# Nanobody variants against a Nocardioides ACT domain-containing protein

The target is an ACT domain-containing protein from Nocardioides.

Target sequence: MTDQLPETLLITLSGKDRPGVTSTIFATLSRAGVEVVDIEQIVLRGRLILGVLVTAPRDWKKLSAAVVETAQALDMTVDVERGVGDNRSRAVAAPT

Starting nanobody, numbered sequentially rather than by an antibody scheme: QVQLQESGGGLVQAGGSLRLSCAASERISSFPFMGWFRQGPGKEREFAAAISRSGGSTYYADSVKGRFTISRDNDKNTVYLQMNSLKPDDTAVYYCAATIVSSPRLIYNALFIFYWGQGTQVTVSS

This is the structural model for those sequences.
Amino acid sequence: MTDQLPETLLITLSGKDRPGVTSTIFATLSRAGVEVVDIEQIVLRGRLILGVLVTAPRDWKKLSAAVVETAQALDMTVDVERGVGDNRSRAVAAPT
Amino acid sequence: QVQLQESGGGLVQAGGSLRLSCAASERISSFPFMGWFRQGPGKEREFAAAISRSGGSTYYADSVKGRFTISRDNDKNTVYLQMNSLKPDDTAVYYCAATIVSSPRLIYNALFIFYWGQGTQVTVSS
Repeated sequence: MTDQLPETLLITLSGKDRPGVTSTIFATLSRAGVEVVDIEQIVLRGRLILGVLVTAPRDWKKLSAAVVETAQALDMTVDVERGVGDNRSRAVAAPT
Repeated sequence: QVQLQESGGGLVQAGGSLRLSCAASERISSFPFMGWFRQGPGKEREFAAAISRSGGSTYYADSVKGRFTISRDNDKNTVYLQMNSLKPDDTAVYYCAATIVSSPRLIYNALFIFYWGQGTQVTVSS
């Protein structure tokens, strides 16, 4: 069994907050069969800032292209970064 | 594409029990968490219970702890909510929920639930 950290994609998204943005992004992710490891969402003065950490599929470049296409259709700025790590250390530090 | 179908709702007297079932069109092991939300009259949809893919972790809203039990049956591809000691305040439409989110801190927020059933009405009379 490997004890290496899982490979993940960090998706960062920003732009005007409007109904359906988050659900549309999640539909794209669900079609790719990935799990969403973590999300951070902030809305400030009508702008959405969304960070989504997902498991990296074998064809992560195809997923990245689909996410970029979805974000562009929504007039959102997007970045997709491949890396390792799953935020597990943050999740373990839960309050008492 | 994913369809969730609830059953088992109905009218019950206070103190009674009901068991809700949720059947899925895809394997329930595909979702890191499945669970139940409920929406009472004039209220927002709120978290009730969730169970992890392995069945090793269960989560409950404070208002239902000790009275409700969530379980899963992978062979029947079904998630259950056993509701005991029902109170009039438990009157709500109960929605089966499934998510692709694997972090337990996120399952309490309906915004991160991606798949919903149509809901089943539970009415608890005094």

Every structure and outcome here comes from computation, and no binding has been measured in an experiment.

## F112M

The binder's F112, in CDR3, rests against the target's F26 and I39. Swapping it for methionine gives a variant that ranks lower than the starting design. The complex cannot be placed reliably, so there are no new contacts to read. Methionine is hydrophobic but flexible, and probably stands in poorly for a flat ring. The starting design remains the working design.

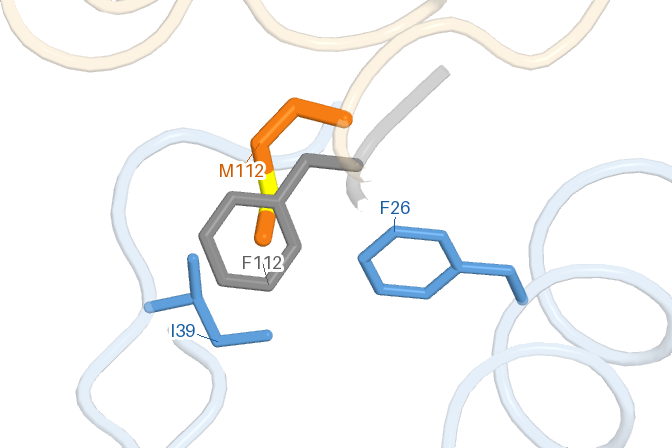
F112M beside target F26 and I39, with the old side chain in gray, the new one in orange and target residues in blue. Dashes in these pictures mark polar contacts in a single prediction; some don't hold up in repeat predictions, and the text doesn't count them.

## S102K

S102 in CDR3 makes a backbone-to-backbone hydrogen bond with target V36 and also hydrogen bonds to that backbone through its side chain. Lysine here is predicted to be damaging and is not kept. The binding mode becomes uncertain, but a long, charged side chain would likely struggle to replace a small hydroxyl so close to the target's main chain.

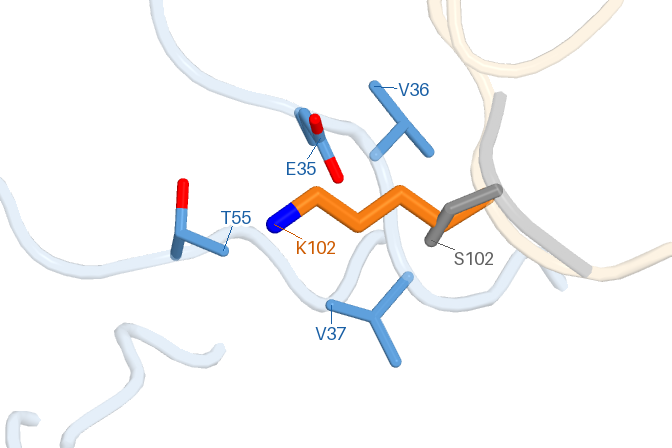
S102K, laid onto the earlier design's pose, with target E35, V36, V37 and T55.

## F112N

This swap puts asparagine in place of the binder ring that meets target F26 and I39. The variant underperforms in silico, with no dependable docking arrangement, and F112 stays. A small polar amide is presumably a poor partner for these nonpolar side chains.

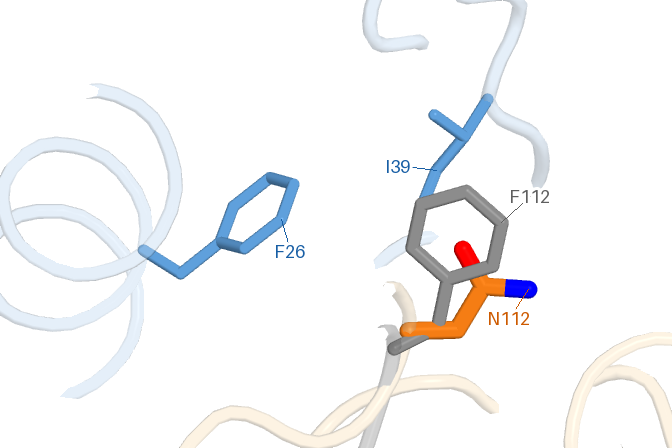
F112N with target F26 and I39.

## R53A

R53, in the binder's CDR2, forms a salt bridge with target E35. Cutting it back to alanine ranks lower, and the swap is dropped. Although the resulting complex is too uncertain to inspect, alanine cannot supply a positive charge, so losing the ion pair is a plausible cause.

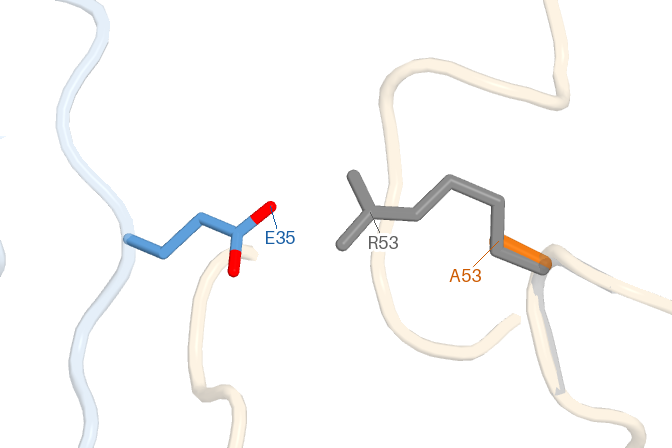
R53A, laid onto the earlier design's pose, with target E35.

## I100V

I100 in CDR3 lies against target L29, S30 and V36 and shares a backbone hydrogen bond with V36. Valine, shorter by one carbon, underperforms in silico and leaves the binder without a well-defined placement. Since valine could still make the backbone bond, the likelier loss is the reach of isoleucine into this largely hydrophobic patch. The working design keeps I100.

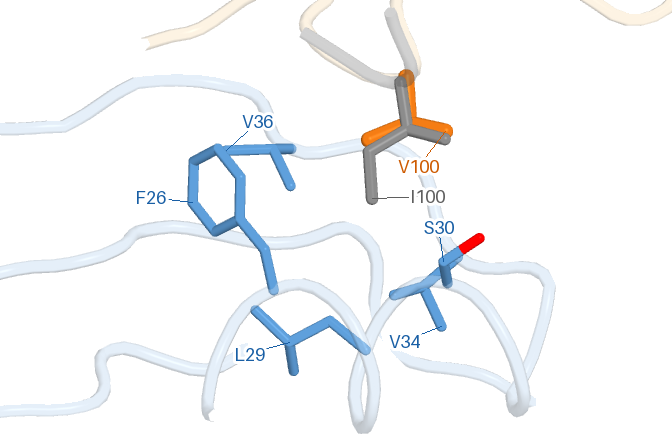
I100V with target F26, L29, S30, V34 and V36.

## S103Y

The binder's S103, in CDR3, only grazes target V36, V37 and D38. A swap to tyrosine is predicted to be damaging and is set aside. No trustworthy model of the complex emerges. One possibility is that a bulky ring crowds the target strand that begins at V37.

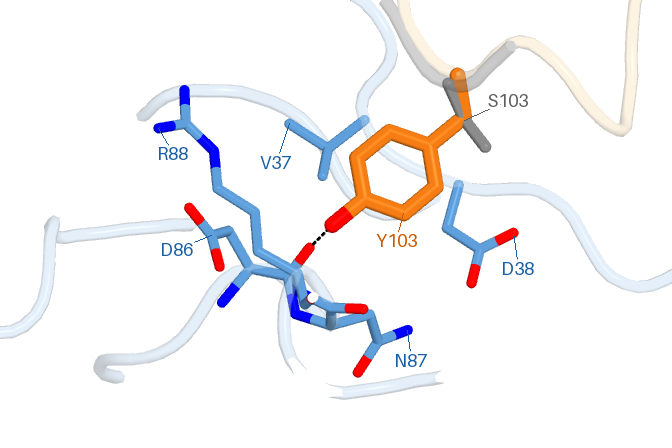
S103Y with target V37, D38, D86, N87 and R88.

## R53Y

Here tyrosine replaces the CDR2 arginine that pairs with target E35. The variant ranks lower, again with an unresolved binding mode, so R53 remains. Neither small alanine nor large, hydrogen-bonding tyrosine substitutes for arginine, which suggests that the charge matters more than bulk.

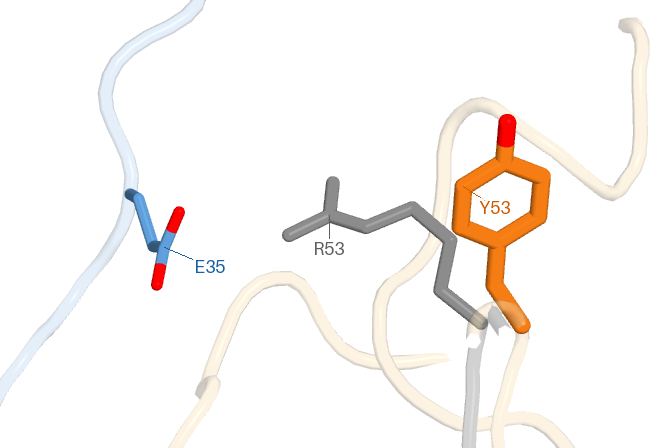
R53Y with target E35.

## F114S

F114 in CDR3 covers target F26, A27 and S30, along a helix. With serine in its place, the variant outperforms the working design in silico by a wide margin and takes over that role.

S114 hydrogen bonds to target S30, while the binder's Y115 loses its earlier hydrogen bond to that serine. Farther away, binder S102 gains a hydrogen bond and close contact with target E35. A small hydroxyl suits the polar S30, and removing the ring may let CDR3 settle more comfortably against the target. A hydrophobic contact, it seems, is not always worth the room it takes.

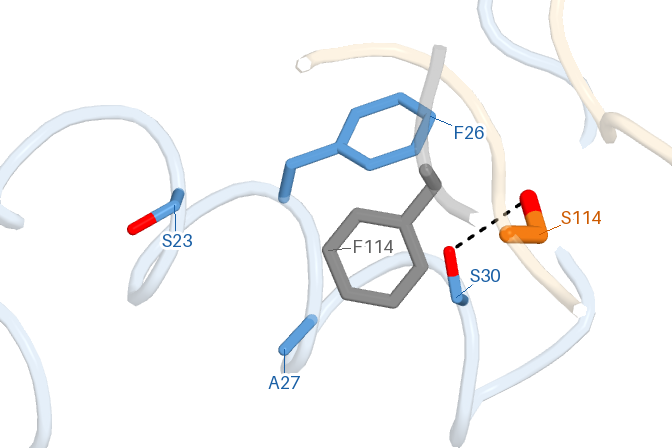
F114S with target S23, F26, A27 and S30.

## R105L

R105 in CDR3 forms salt bridges with target D38 and E40 and a hydrogen bond to the backbone of I39. Leucine at this position ranks far lower and is discarded. L105 makes none of those interactions and merely brushes target A93. This acidic stretch of strand appears to need a long, positive hydrogen-bond donor.

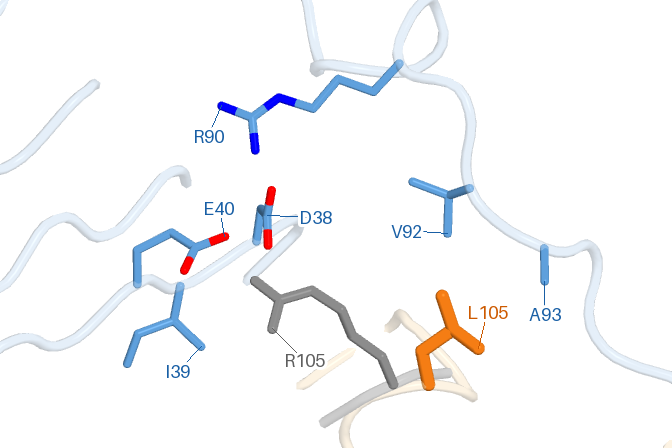
R105L with target D38, I39, E40, R90, V92 and A93.

## I113A

The binder's I113, in CDR3, has only glancing contact with target F26. Shortening it to alanine is predicted to be severely damaging, and the working design is unchanged. A113 grazes F26 just as isoleucine does, and binder R105 comes up against target R90. The direct contacts do not explain so large a drop. I113 may help shape CDR3, and bringing the arginines together could add repulsion.

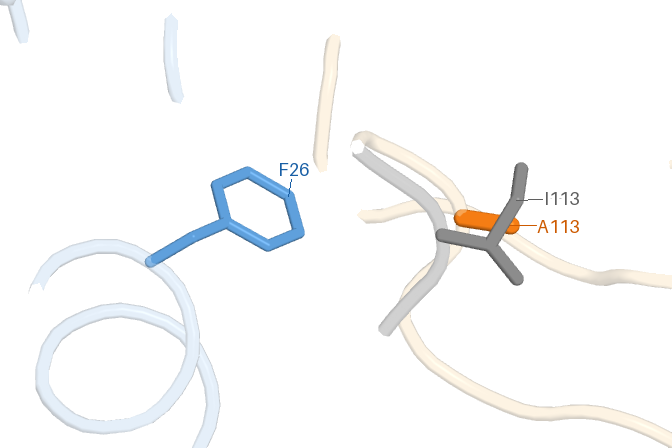
I113A with target F26.

## Y115W

In the working design, which carries S114, the CDR3 residue Y115 hydrogen bonds to the backbone of target S30. Tryptophan here is predicted to be advantageous, and the swap is carried forward. W115 gives up the hydrogen bond and touches S30 only lightly, so the contacts do not account for the gain. The larger ring might shield the edge of the interface or steady the loop.

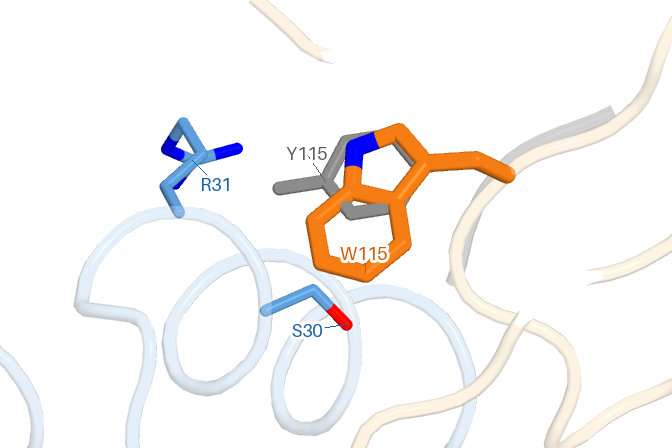
Y115W with target S30 and R31.

## F112L

Leucine now replaces binder F112, which still lies against target F26 and I39. Compared with the working design carrying S114 and W115, this variant ranks far lower and is not retained.

L112 reaches the same target residues, but contacts fall away elsewhere: binder I100 leaves target V34, binder S102 loses its hydrogen bond to target E35, and binder L111 leaves target T22. Together with the methionine and asparagine results, this suggests that an aromatic ring at 112 helps seat the whole loop and that hydrophobicity alone is insufficient.

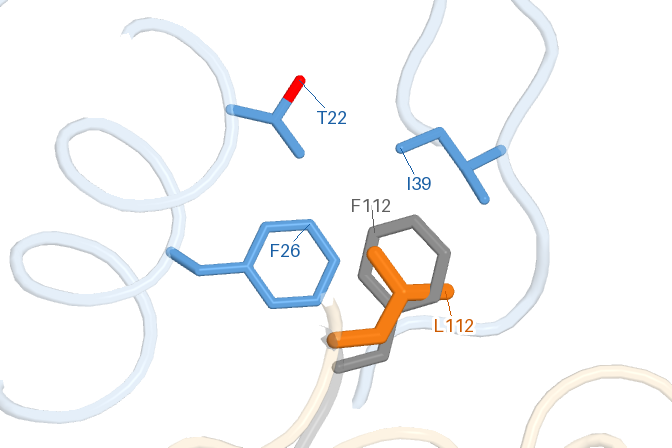
F112L with target T22, F26 and I39.

## S103N

Asparagine takes the place of binder S103, which skims target V36, V37 and D38. The swap is predicted to be tolerated, ranking about level with the working design, which keeps its serine. N103 hydrogen bonds to target D38 and to the backbone of V37. These bonds may do little more than replace bonds to water. Given the earlier tyrosine result, the position seems to accept a modest polar side chain more readily than a bulky ring.

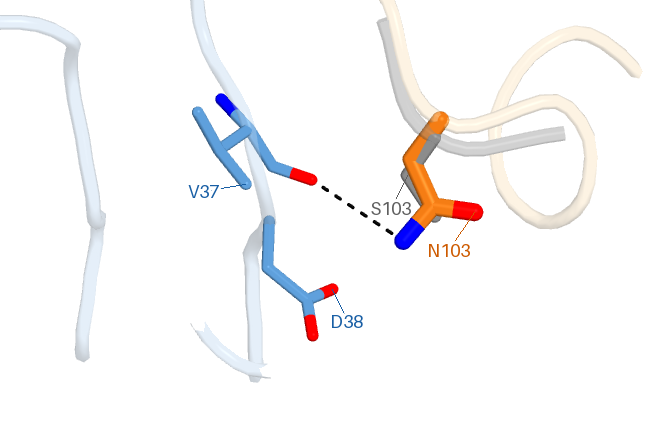
S103N with target V37 and D38.

## F112W

This variant exchanges binder F112, the partner of target F26 and I39, for tryptophan. It ranks higher and becomes the working design, with S114 and W115 retained. W112 preserves both contacts and extends to target T22. The broader indole probably fills more of the space between the target's helix and strand. That fits the other swaps at 112, all of which remove the aromatic ring and rank lower.

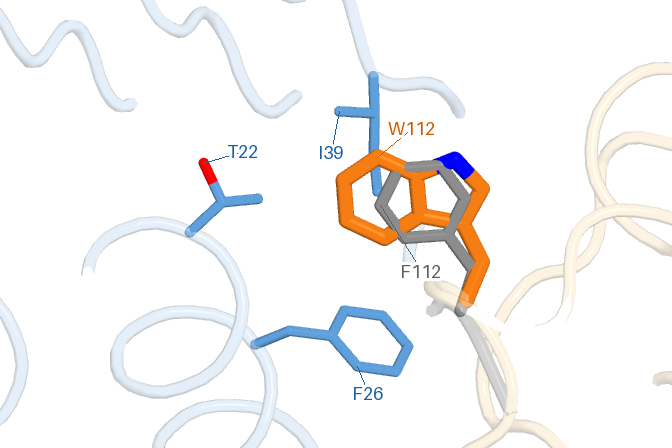
F112W with target T22, F26 and I39.

## T99W

T99, near the start of the binder's CDR3, makes only faint contact with target F26. Swapped to tryptophan, it underperforms in silico, so threonine stays. W99 finds no lasting partner on the target, while binder I100 loses target V34 and binder L111 loses target S23. The large ring may disturb the base of the loop and shift its neighbors.

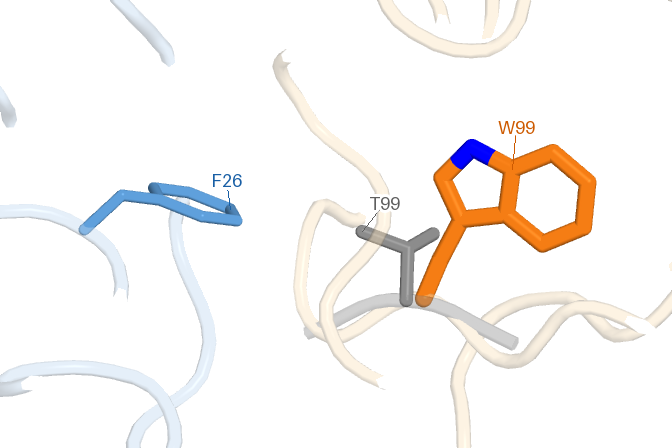
T99W with target F26.

## Y108R

Y108 in CDR3 has no persistent contact with the target. Arginine here leaves the ranking essentially unchanged and is not adopted. R108 does not engage the target either, so the added charge presumably has no partner to exploit.

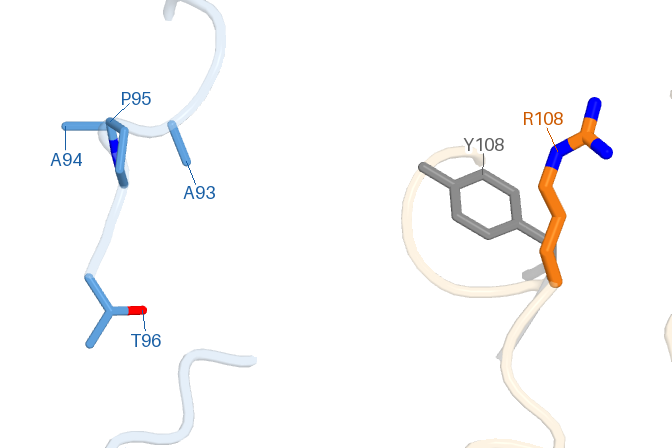
Y108R with target A93, A94, P95 and T96.

## T99I

Binder T99, at the fringe of target F26, is changed to isoleucine. The variant ranks far lower and is left behind. I99 itself does not stay in touch with the target. Binder I100 loses target L29 and V34, and binder L111 loses target S23, while the binder's W112 and W115 pick up target Q41 and R31, respectively.

This pattern suggests that the loop has shifted. Both tryptophan and isoleucine are larger than threonine and lack its hydroxyl, so either size or polarity could be responsible. Size alone seems unlikely, since the smaller of the two does more harm.

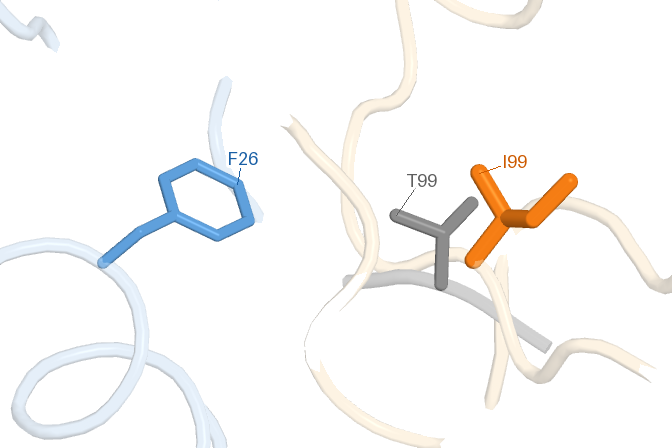
T99I with target F26.

## Y108V

Valine replaces binder Y108, which does not hold any contact with the target. The swap is predicted to be neutral, and the working design keeps tyrosine. V108 also stays clear of the target, and binder L111 loses its contact with target S23 at no evident cost. With tyrosine, arginine and valine ranking alike, position 108 appears to contribute little to the interface.

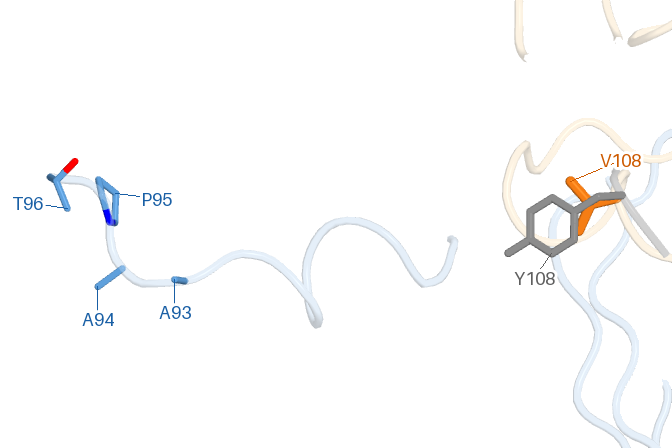
Y108V with target A93, A94, P95 and T96.

## The final design

The best design overall carries F114S, Y115W and F112W. It ranks far higher than the starting design, and its interface is predicted with confidence.

Final sequence: QVQLQESGGGLVQAGGSLRLSCAASERISSFPFMGWFRQGPGKEREFAAAISRSGGSTYYADSVKGRFTISRDNDKNTVYLQMNSLKPDDTAVYYCAATIVSSPRLIYNALWISWWGQGTQVTVSS

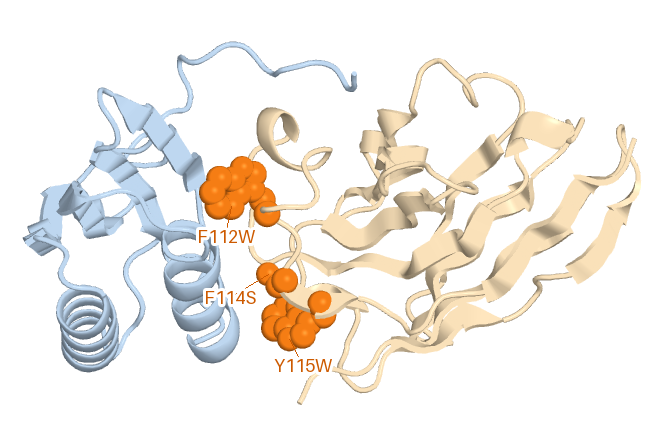
The whole final complex, with the target in pale blue, the binder in pale orange and the side chains that differ from the start as orange spheres.

## What the predictions favor against this target

CDR3 carries most of the modelled interface. The predictions favor a large aromatic at binder position 112, against target T22, F26 and I39, with tryptophan ahead of phenylalanine. They favor isoleucine over valine at binder position 100, where the final design meets target F26, L29, S30, V34 and V36. Binder V101, L106 and L111 add further packing, though no swap tests them.

The target's acidic residues call for positive partners: binder R53 for E35, and binder R105 for D38 and E40. Binder I100 and S102 bond to the backbone of target V36, and serine is preferred to lysine at 102. Beside target S30, the predictions favor a small hydroxyl at binder position 114 and tryptophan at 115.

The binder changes to avoid are removing either arginine's charge, putting a nonaromatic residue at 112, and placing a bulky ring at 103 or phenylalanine at 114. T99 and I113 are best retained despite their slight contact with the target, possibly because they support the loop's shape. Asparagine at 103 and arginine or valine at 108 are predicted to be tolerated but bring no advantage.